# Tuning an antibody Fv against an L7Ae-like protein

The target is the ribosome-associated L7Ae-like protein from Bacillales: MSHGQANQKQTIIGIKQAVKALRKGRVREVILAADADGRLIGDVLSLAEQNGIPVRYEGTRKDLGRAYGIDVGASVIAITE

The starting antibody Fv is: VH: EVQLVESGGGLVQPGGSLRLSCAASGFTFSRSEMHWVRQAPGKGLEWVASIFIRYSVTSYADSVKGRFTISADTSKNTAYLQMNSLRAEDTAVYYCARGNLSGGRGSGHYLDYWGQGTLVTVSS VL: DIQMTQSPSSLSASVGDRVTITCRASQSDDTAVAWYQQKPGKAPKLLIYSDSTLQSGVPSRFSGSRSGTDFTLTISSLQPEDFATYYCQQSEYGVFTFGQGTKVEIK

The two are predicted to dock like this:
């Protein structure tokens, strides 16, 4: 049991929470929806660039919502440790 | 030394098009956020458009959305503002500026370096 | 959208005076404010960002502070070169909003 335990739910969903995590140095990767509103994600992009955090696109907001269990969709997913 | 130099302004008729350029030097352009801000004669500052160059993410003020397009060419270290369907209210000095986001209490983008501006006049 | 209401719209002061310019945001949030100086015929110049952090090369007579939705730029001892128009700026949710400006004239 201890050997196979992984905290696979090390994700943070949403713009405000991703910004908080990025400022704390807890983020290893950022995932963006291809249809994310650029006006809403500027802080995430600036912080990712400043901290050398890789950013990739993965589907639409609907696709990301489905993948991460958010019915209304998600623009930003921050992957932590 | 950071330098930003706008060009491409001029006189254009309503409904016309114009492309502004912002030549950048003194910093890593490809990893930067760049902005266009305009100022109508005798008026205050109005943000127009932004680009986060590495990620190709753009945003626009409602007053220009659908008519203006911001872009960047990293091989030339140059940002552009393509302005279509120009109107009299687009008459302004257009500045390009480099954006930044600082840590600390609260977040907010700020514009740490500005070009000297290029004048666009939309008149019949 | 956030509205930035700047006051006063203009003021006259003497060299050596303490000058205070206020910017009020229409909503309370975590977003920081920047301040710019613009002289006639010139581009704006960043003075202060993150409410109170001085940009490199800006004289220490300039300072900024925040109380709730009220943001203040202070010039502790006005100098002749401080004749200019001053703008506050906020960028919440990717929307850049500038105050209307305050013109400072020196007697």
């Amino acid at each position: 049991m201890s050997h196979g335990q992984a905290n696979q739910k090390q994700t943070i969903i949403g713009i405000k929470q991703a910004v908080k995590a990025l400022r704390k140095g807890r983020v290893r990767e950022v995932i963006l929806a291809a249809d994310a509103d650029g006006r809403l994600i500027g802080d995430v992009l600036s912080l990712a660039e400043q901290n050398g955090i890789p950013v990739r696109y993965e589907g639409t907001r609907k696709d990301l919502g489905r993948a991460y269990g958010i019915d209304v969709g998600a623009s930003v997913i921050a992957i932590t440790e | 030394e950071v330098q930003l130099v706008e060009s491409g302004g001029g006189l254009v008729q309503p409904g016309g098009s114009l492309r502004l350029s912002c030549a950048a030097s003194g910093f890593t352009f490809s990893r930067s956020e760049m902005h266009w801000v305009r100022q109508a004669p005798g008026k205050g500052l109005e943000w127009v458009a932004s680009i986060f160059i590495r990620y190709s993410v753009t945003s626009y003020a409602d007053s220009v959305k659908g008519r203006f397009t911001i872009s960047a060419d990293t091989s030339k270290n140059t940002a552009y503002l393509q302005m279509n369907s120009l109107r009299a209210e687009d008459t302004a000095v257009y500045y390009c500026a480099r954006g930044n986001l600082s840590g600390g209490r609260g977040s907010g983008h700020y514009l740490d370096y500005w070009g000297q501006g290029t004048l666009v006049t939309v008149s019949s | 959208d956030i509205q930035m209401t700047q006051s006063p719209s203009s003021l006259s002061a003497s060299v050596g005076d303490r000058v205070t310019i206020t910017c009020r945001a229409s909503q309370s949030d975590d977003t920081a404010v920047a301040w710019y100086q613009q002289k006639p015929g010139k581009a704006p110049k960043l003075l202060i960002y993150s409410d109170s952090t001085l940009q490199s090369g800006v004289p220490s007579r300039f300072s900024g502070s925040r109380s709730g939705t009220d943001f203040t730029l202070t010039i502790s001892s006005l100098q002749p070169e401080d004749f200019a128009t001053y703008y506050c700026q906020q960028s919440e949710y990717g929307v850049f909003t500038f105050g209307q400006g305050t013109k400072v004239e020196i007697k």

The site centres on the target helix from Gly38 to Gln50, flanked by Arg23 and by a strand carrying Val55 and Tyr57. CDR-H2 covers the hydrophobic patch of Ile41, Leu45 and Val55, CDR-H3 lies over Asp43, Ser46 and Leu47, and CDR-L3 meets Arg39 and Leu40. Salt bridges to Arg39 and Glu49 bracket the helix.

Antibody residues are marked VH or VL, and unmarked residues belong to the target. Numbering is sequential along each chain and follows no antibody scheme. All structures and changes in binding are computational predictions, with no measurement to confirm them.

## VH L101T

VH Leu101 rests against Asp43, Ser46 and Leu47, and its backbone hydrogen-bonds to Gln50. With threonine here, the design ranks far worse than the start. No reliable pose emerges, but a short, polar side chain probably covers too little of the helix.

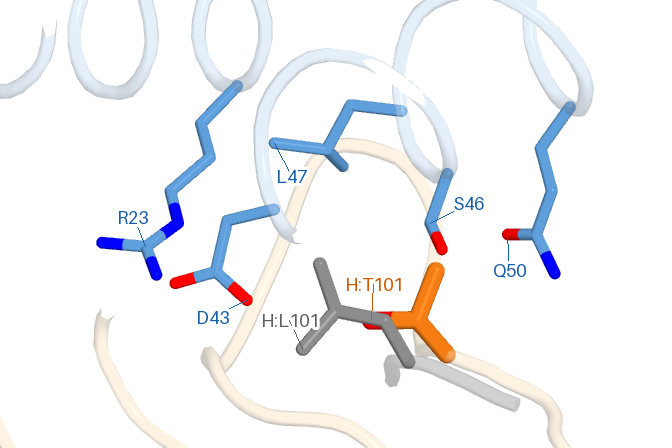
VH L101T near target Arg23, Asp43, Ser46, Leu47 and Gln50, with the old side chain gray, the new one orange and target residues blue. These views use one predicted model apiece and draw its polar contacts as dashes; the text counts only contacts that most of the models share.

## VH S102L

The neighbouring VH Ser102 hydrogen-bonds to Arg23 through its backbone. Leucine is disfavored by the calculation, and its placement is uncertain. A backbone bond could in principle survive the substitution, so the added bulk may instead disturb the loop.

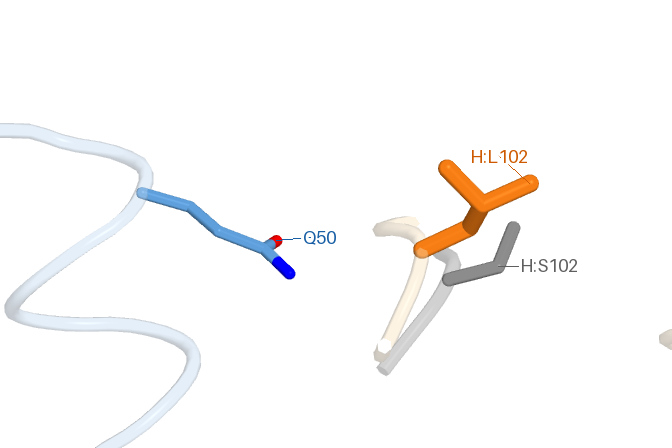
VH S102L beside target Gln50.

## VH E33H/V57I and VL Y93W

VH Glu33 hydrogen-bonds to Ser46, VH Val57 sits on Ile41 and Leu45, and VL Tyr93 leans on Leu40. Changed to histidine, isoleucine and tryptophan, they give a design that comes out far behind. Without a dependable pose, the loss cannot be traced to any one substitution.

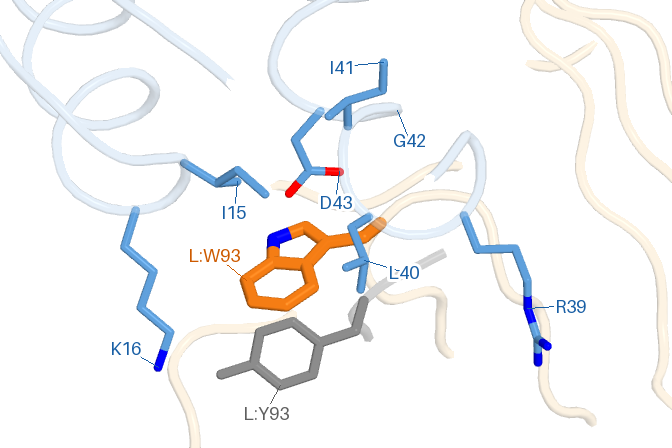
VL Y93W, laid onto the earlier pose, near target Ile15, Lys16 and Arg39 through Asp43.

## VH T58I

VH Thr58, in CDR-H2, only grazes Gly38. Isoleucine ranks far worse and leaves the complex poorly defined. So slight a contact does not explain so large a loss.

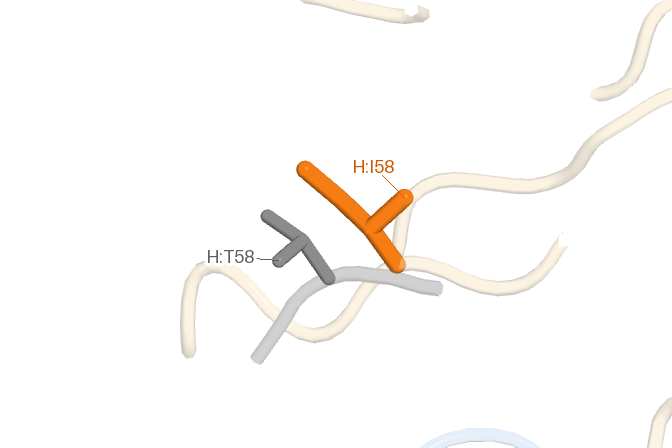
VH T58I, with no target residue near enough to draw.

## VH Y55E/L101N and VL Y93I

VH Tyr55 covers Leu45 and Val55, hydrogen-bonds to Glu49 and makes a backbone bond to Tyr57. It becomes glutamate, while VH Leu101 on the helix becomes asparagine and VL Tyr93 on Leu40 becomes isoleucine. The calculation strongly disfavors the set and gives no trustworthy pose. Lost hydrophobic cover and an acid near Glu49 are plausible causes, though neither is isolated.

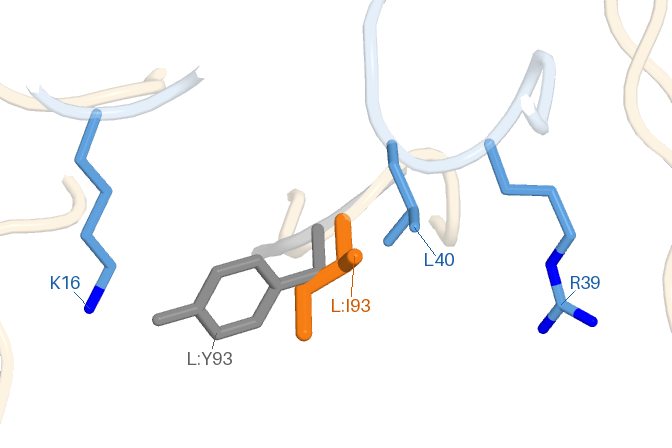
VL Y93I, laid onto the earlier pose, near target Lys16, Arg39 and Leu40.

## VL G94D

VL Gly94 has no steady contact with the target. Aspartate comes out far behind, with no well-defined complex. The new charge may sit too near Asp43, or the loop may have little room for a side chain.

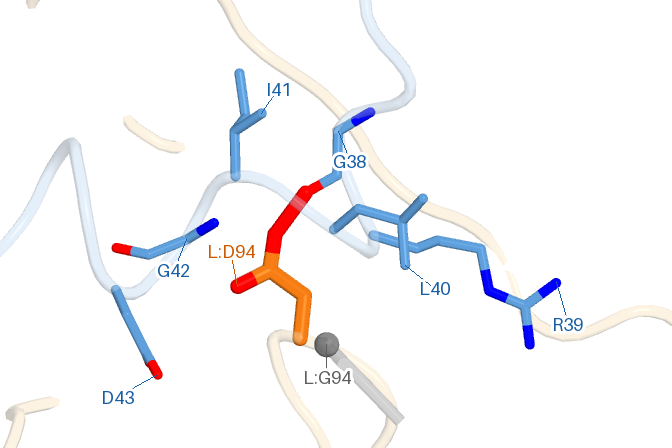
VL G94D beside target Gly38 through Asp43.

## VH G103L

VH Gly103, in CDR-H3, brushes Arg23. Leucine ranks worse, so the starting design is still the current lead. The variant cannot be placed reliably, but the loop may depend on glycine's small size or flexibility.

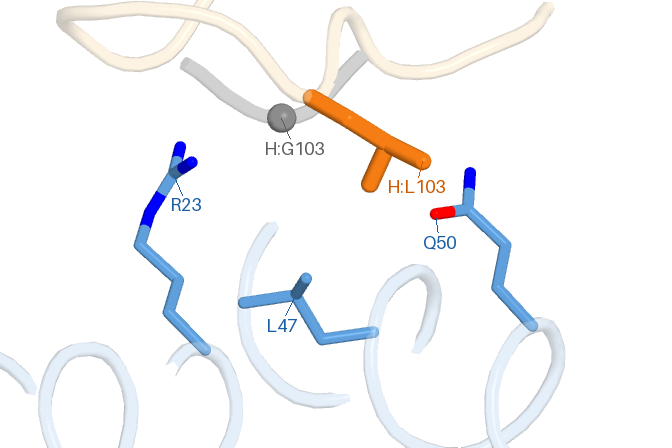
VH G103L near target Arg23, Leu47 and Gln50.

## VL T31Y

VL Thr31, in CDR-L1, makes no lasting target contact. Tyrosine is favored by the calculation, and this design becomes the current lead. The longer side chain just reaches Asp43. It may extend the edge of the interface, although so light a touch is a thin explanation.

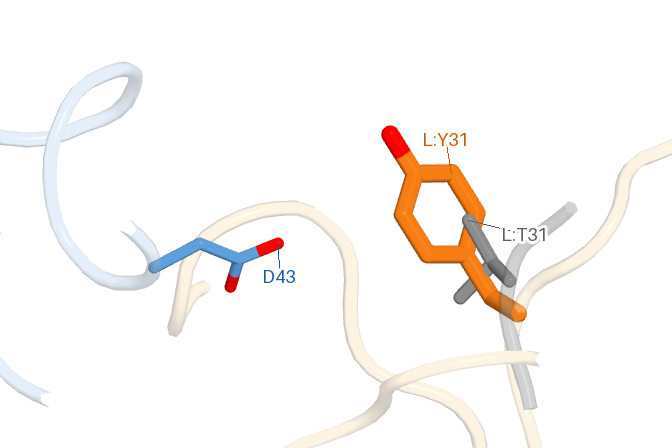
VL T31Y beside target Asp43.

## VH L101Y

This step puts tyrosine in place of VH Leu101, over Asp43, Ser46 and Leu47. It ranks better and joins VL T31Y in the current lead. The ring keeps that packing, the backbone bond to Gln50 remains, and a hydrogen bond to Arg23 appears. Taken with the threonine result, this suggests the position needs a large, mostly nonpolar side chain and can use a polar tip.

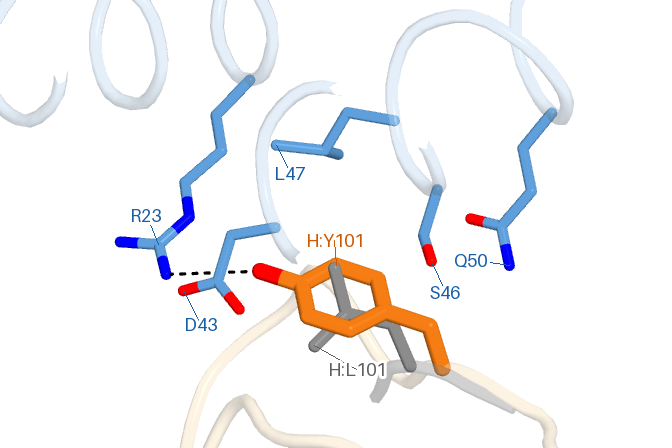
VH L101Y among target Arg23, Asp43, Ser46, Leu47 and Gln50.

## VH F52Y/T58K/Y101L

VH Phe52, lying on Gly42 and Leu45, becomes tyrosine. VH Thr58, near Gly38, becomes lysine, and VH Tyr101 on the helix returns to leucine. The result ranks about level with the current lead and is not carried forward.

Packing at these positions is preserved, but the hydrogen bonds from VH Tyr101 to Arg23 and from VL Tyr31 to Asp43, both present in the current lead, are gone. Since leucine alone ranks below tyrosine, the other two substitutions may compensate, though their contacts do not show how.

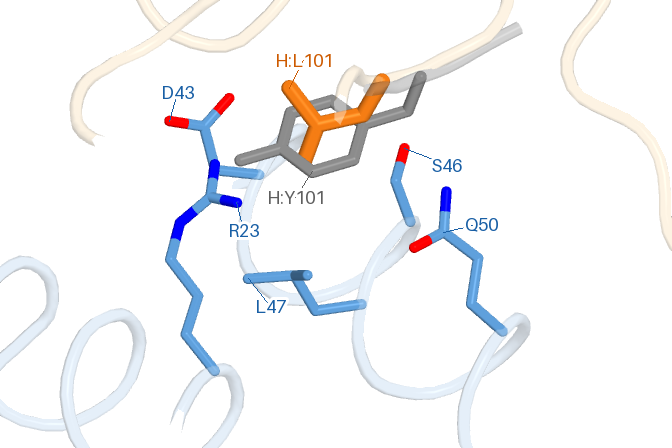
VH Y101L among target Arg23, Asp43, Ser46, Leu47 and Gln50.

## VL Y31E

In the current lead, VL Tyr31 lies against Asp43 and hydrogen-bonds to it. Glutamate comes out far behind in the prediction. Those contacts give way to a pair of neighbouring carboxylates, and their repulsion probably compounds the loss of the ring.

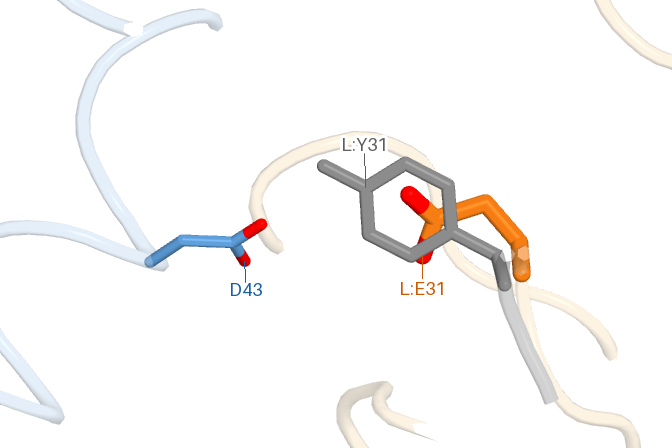
VL Y31E beside target Asp43.

## VH F52L/S107K and VL G94S

VH Phe52 covers Gly42 and Leu45, VH Ser107 now hydrogen-bonds to Arg23, and VL Gly94 skims Asp43. Substituting leucine, lysine and serine is strongly disfavored.

VH Leu52 keeps only Leu45, VH Lys107 finds no steady partner, and VL Ser94 makes glancing contacts. Nearby, VH Tyr55 loses its backbone bond to Tyr57, VH Val57 leaves Ile41, and VH His109 stops packing against Gly42. New bonds from CDR-H3 to Asp43 and Arg23 apparently cannot offset this loosening, which cannot be assigned to one substitution.

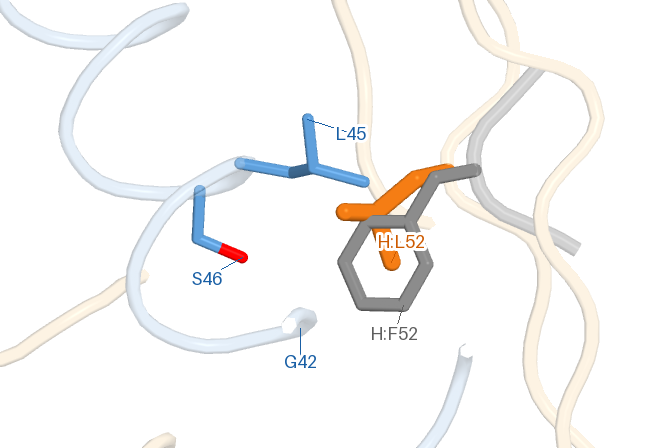
VH F52L near target Gly42, Leu45 and Ser46.

## VH Y101R and VL Y31N/Y93R

Arginine replaces both VH Tyr101, on the middle of the helix, and VL Tyr93, which contacts Leu40 and shares a backbone bond with Gly42. Asparagine replaces VL Tyr31 at Asp43. The design ranks far worse and has no reliable pose. Removing three rings together probably costs packing, even though an arginine near Asp43 might seem attractive.

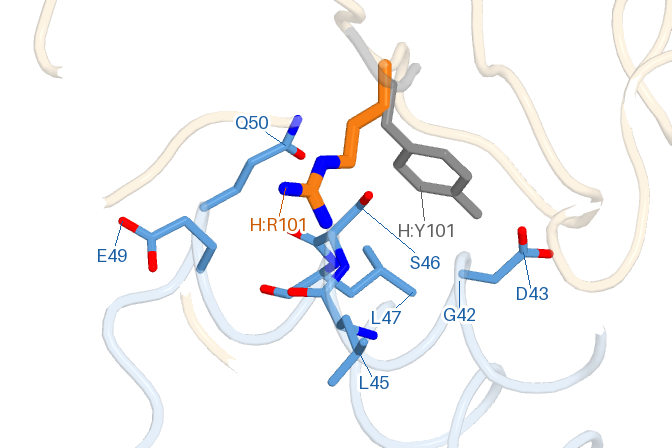
VH Y101R, laid onto the earlier pose, near target residues including Asp43, Ser46, Leu47 and Gln50.

## VH H109F

VH His109 sits on Gly42 and Asp43, hydrogen-bonding to the Gly42 backbone, Asp43 and Ser46. Phenylalanine comes out behind. It packs against all three residues but cannot make those bonds, and although VH Tyr101 gains one to Asp43, histidine's ring nitrogens appear to matter beyond its shape.

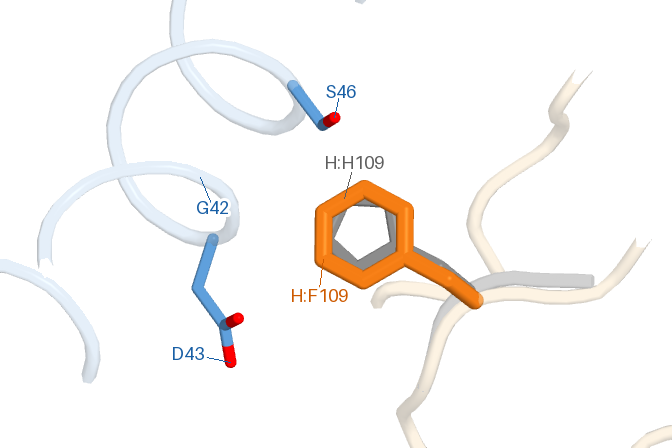
VH H109F against target Gly42, Asp43 and Ser46.

## VH Y55R/G103I and VL V95Y

VH Tyr55 spans Leu45, Glu49 and the strand, VH Gly103 lightly touches Arg23 and Leu47, and VL Val95 rests on Arg39. With arginine, isoleucine and tyrosine in their places, the design ranks far worse.

VH Arg55 forms a salt bridge with Glu49 and contacts Val55 and Tyr57, but gives up Leu45 and the backbone bond, while VH Val57 loses Ile41. VH Ile103 only skims the target, and VL Tyr95 stays on Arg39. Poorer cover of the hydrophobic patch may contribute, as may the loss of glycine, given the VH G103L result.

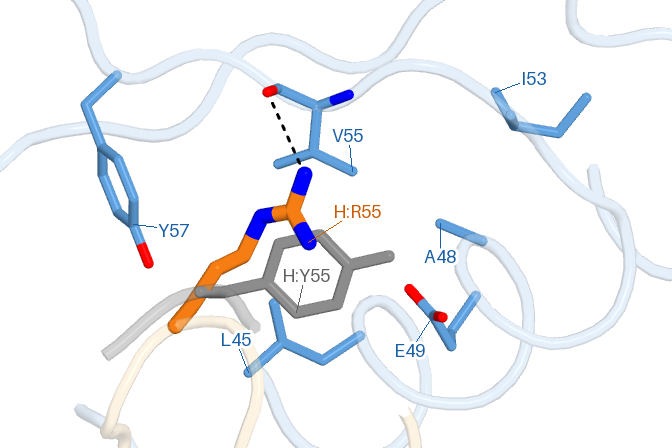
VH Y55R near target residues including Leu45, Glu49, Val55 and Tyr57.

## VH Y55F

This substitution removes only the hydroxyl of VH Tyr55, which hydrogen-bonds to Glu49. The prediction is essentially unchanged, and the current lead keeps tyrosine. Phenylalanine lies against Leu45, Glu49 and Val55 and retains the backbone bond to Tyr57, suggesting that the hydroxyl adds little.

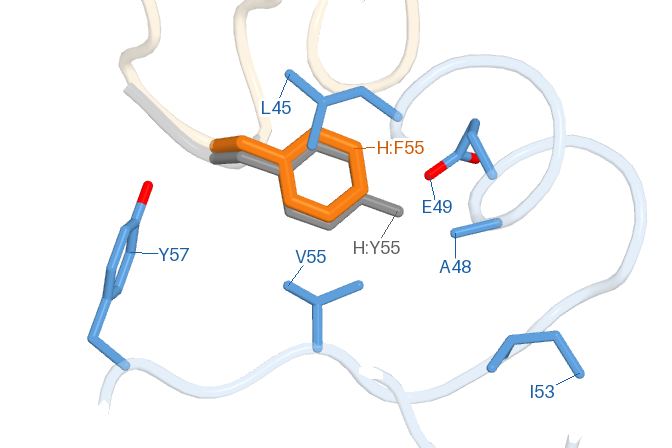
VH Y55F near target residues including Leu45, Glu49, Val55 and Tyr57.

## VH S59T

VH Ser59 sits against Arg39. Threonine is disfavored by the calculation. It adds packing against Gly38, while VH His109 gains packing with Ser46 and VL Tyr93 a backbone bond to Asp43. These contacts do not explain the loss, and they show that more contacts need not mean a better ranking.

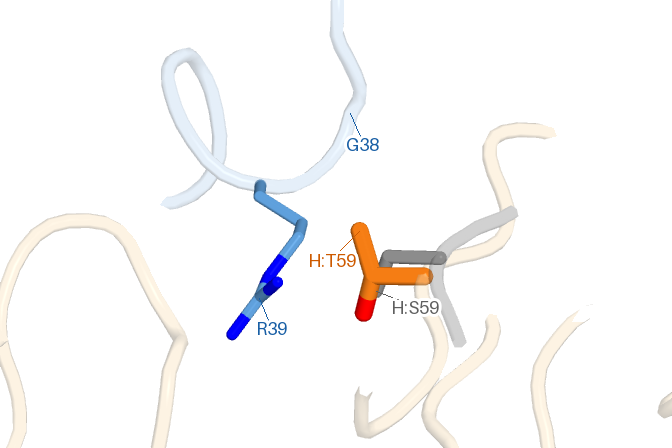
VH S59T beside target Gly38 and Arg39.

## VH E33Q/G104W and VL A32L

VH Glu33, which hydrogen-bonds to Ser46, becomes glutamine. VH Gly104 and VL Ala32, neither in steady contact with the target, become tryptophan and leucine. The combination comes out ahead and becomes the current lead.

VH Gln33 keeps the bond to Ser46, VH Trp104 grazes Arg23, and VL Leu32 has no steady partner. VH Ser107 switches its bond from Arg23 to Asp43, the VH Gly106 backbone picks up Arg23, and VH His109 packs against Ser46, while VL Tyr31 loses its bond to Asp43. Removing a negative charge near an acidic helix could help, as could a resettled CDR-H3, but no substitution can be credited alone.

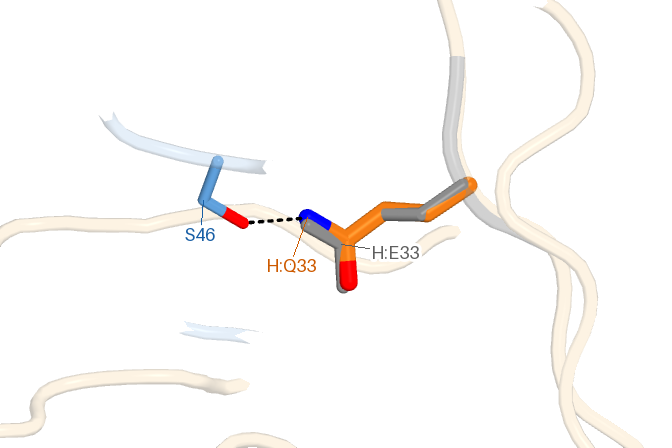
VH E33Q beside target Ser46.

## The resulting design

The best design carries VH E33Q/L101Y/G104W and VL T31Y/A32L. It ranks far better than the start, and its interface is predicted with confidence.

Its sequence is: VH: EVQLVESGGGLVQPGGSLRLSCAASGFTFSRSQMHWVRQAPGKGLEWVASIFIRYSVTSYADSVKGRFTISADTSKNTAYLQMNSLRAEDTAVYYCARGNYSGWRGSGHYLDYWGQGTLVTVSS VL: DIQMTQSPSSLSASVGDRVTITCRASQSDDYLVAWYQQKPGKAPKLLIYSDSTLQSGVPSRFSGSRSGTDFTLTISSLQPEDFATYYCQQSEYGVFTFGQGTKVEIK

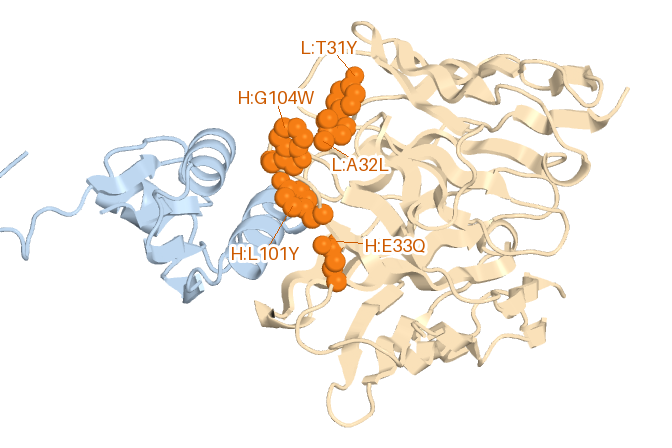
The whole final complex, with the target pale blue, the binder pale orange and side chains that differ from the start as orange spheres.

## What this target wants from a binder

The predictions favor broad side chains along the helix. Tyrosine is the best residue tried at VH 101, covering Asp43, Ser46, Leu47 and Gln50. Its bond to Arg23 is absent from the final model, so packing may be its more durable contribution. At VH 55, either tyrosine or phenylalanine suits Leu45 and Val55. VH Phe52, VH Val57 and VL Tyr93 complete the hydrophobic cover, though none is tested alone.

Around Asp43 and Ser46, the favored designs use neutral side chains that can hydrogen-bond: VH His109 and VL Tyr31 on the evidence of single substitutions, and VH Gln33 and VH Ser107 less directly. Modelled salt bridges line the rim, with VH Arg31 and VH Arg54 at Glu49, VH Asp62 and VL Asp1 at Arg39, and VL Asp30 at Arg23.

The predictions argue against acids at VL 31 and VL 94, a short polar residue at VH 101, and a ring that cannot hydrogen-bond at VH 109. They also disfavor isoleucine at VH 58, and favor keeping VH Ser59, VH Ser102 and VH Gly103 small.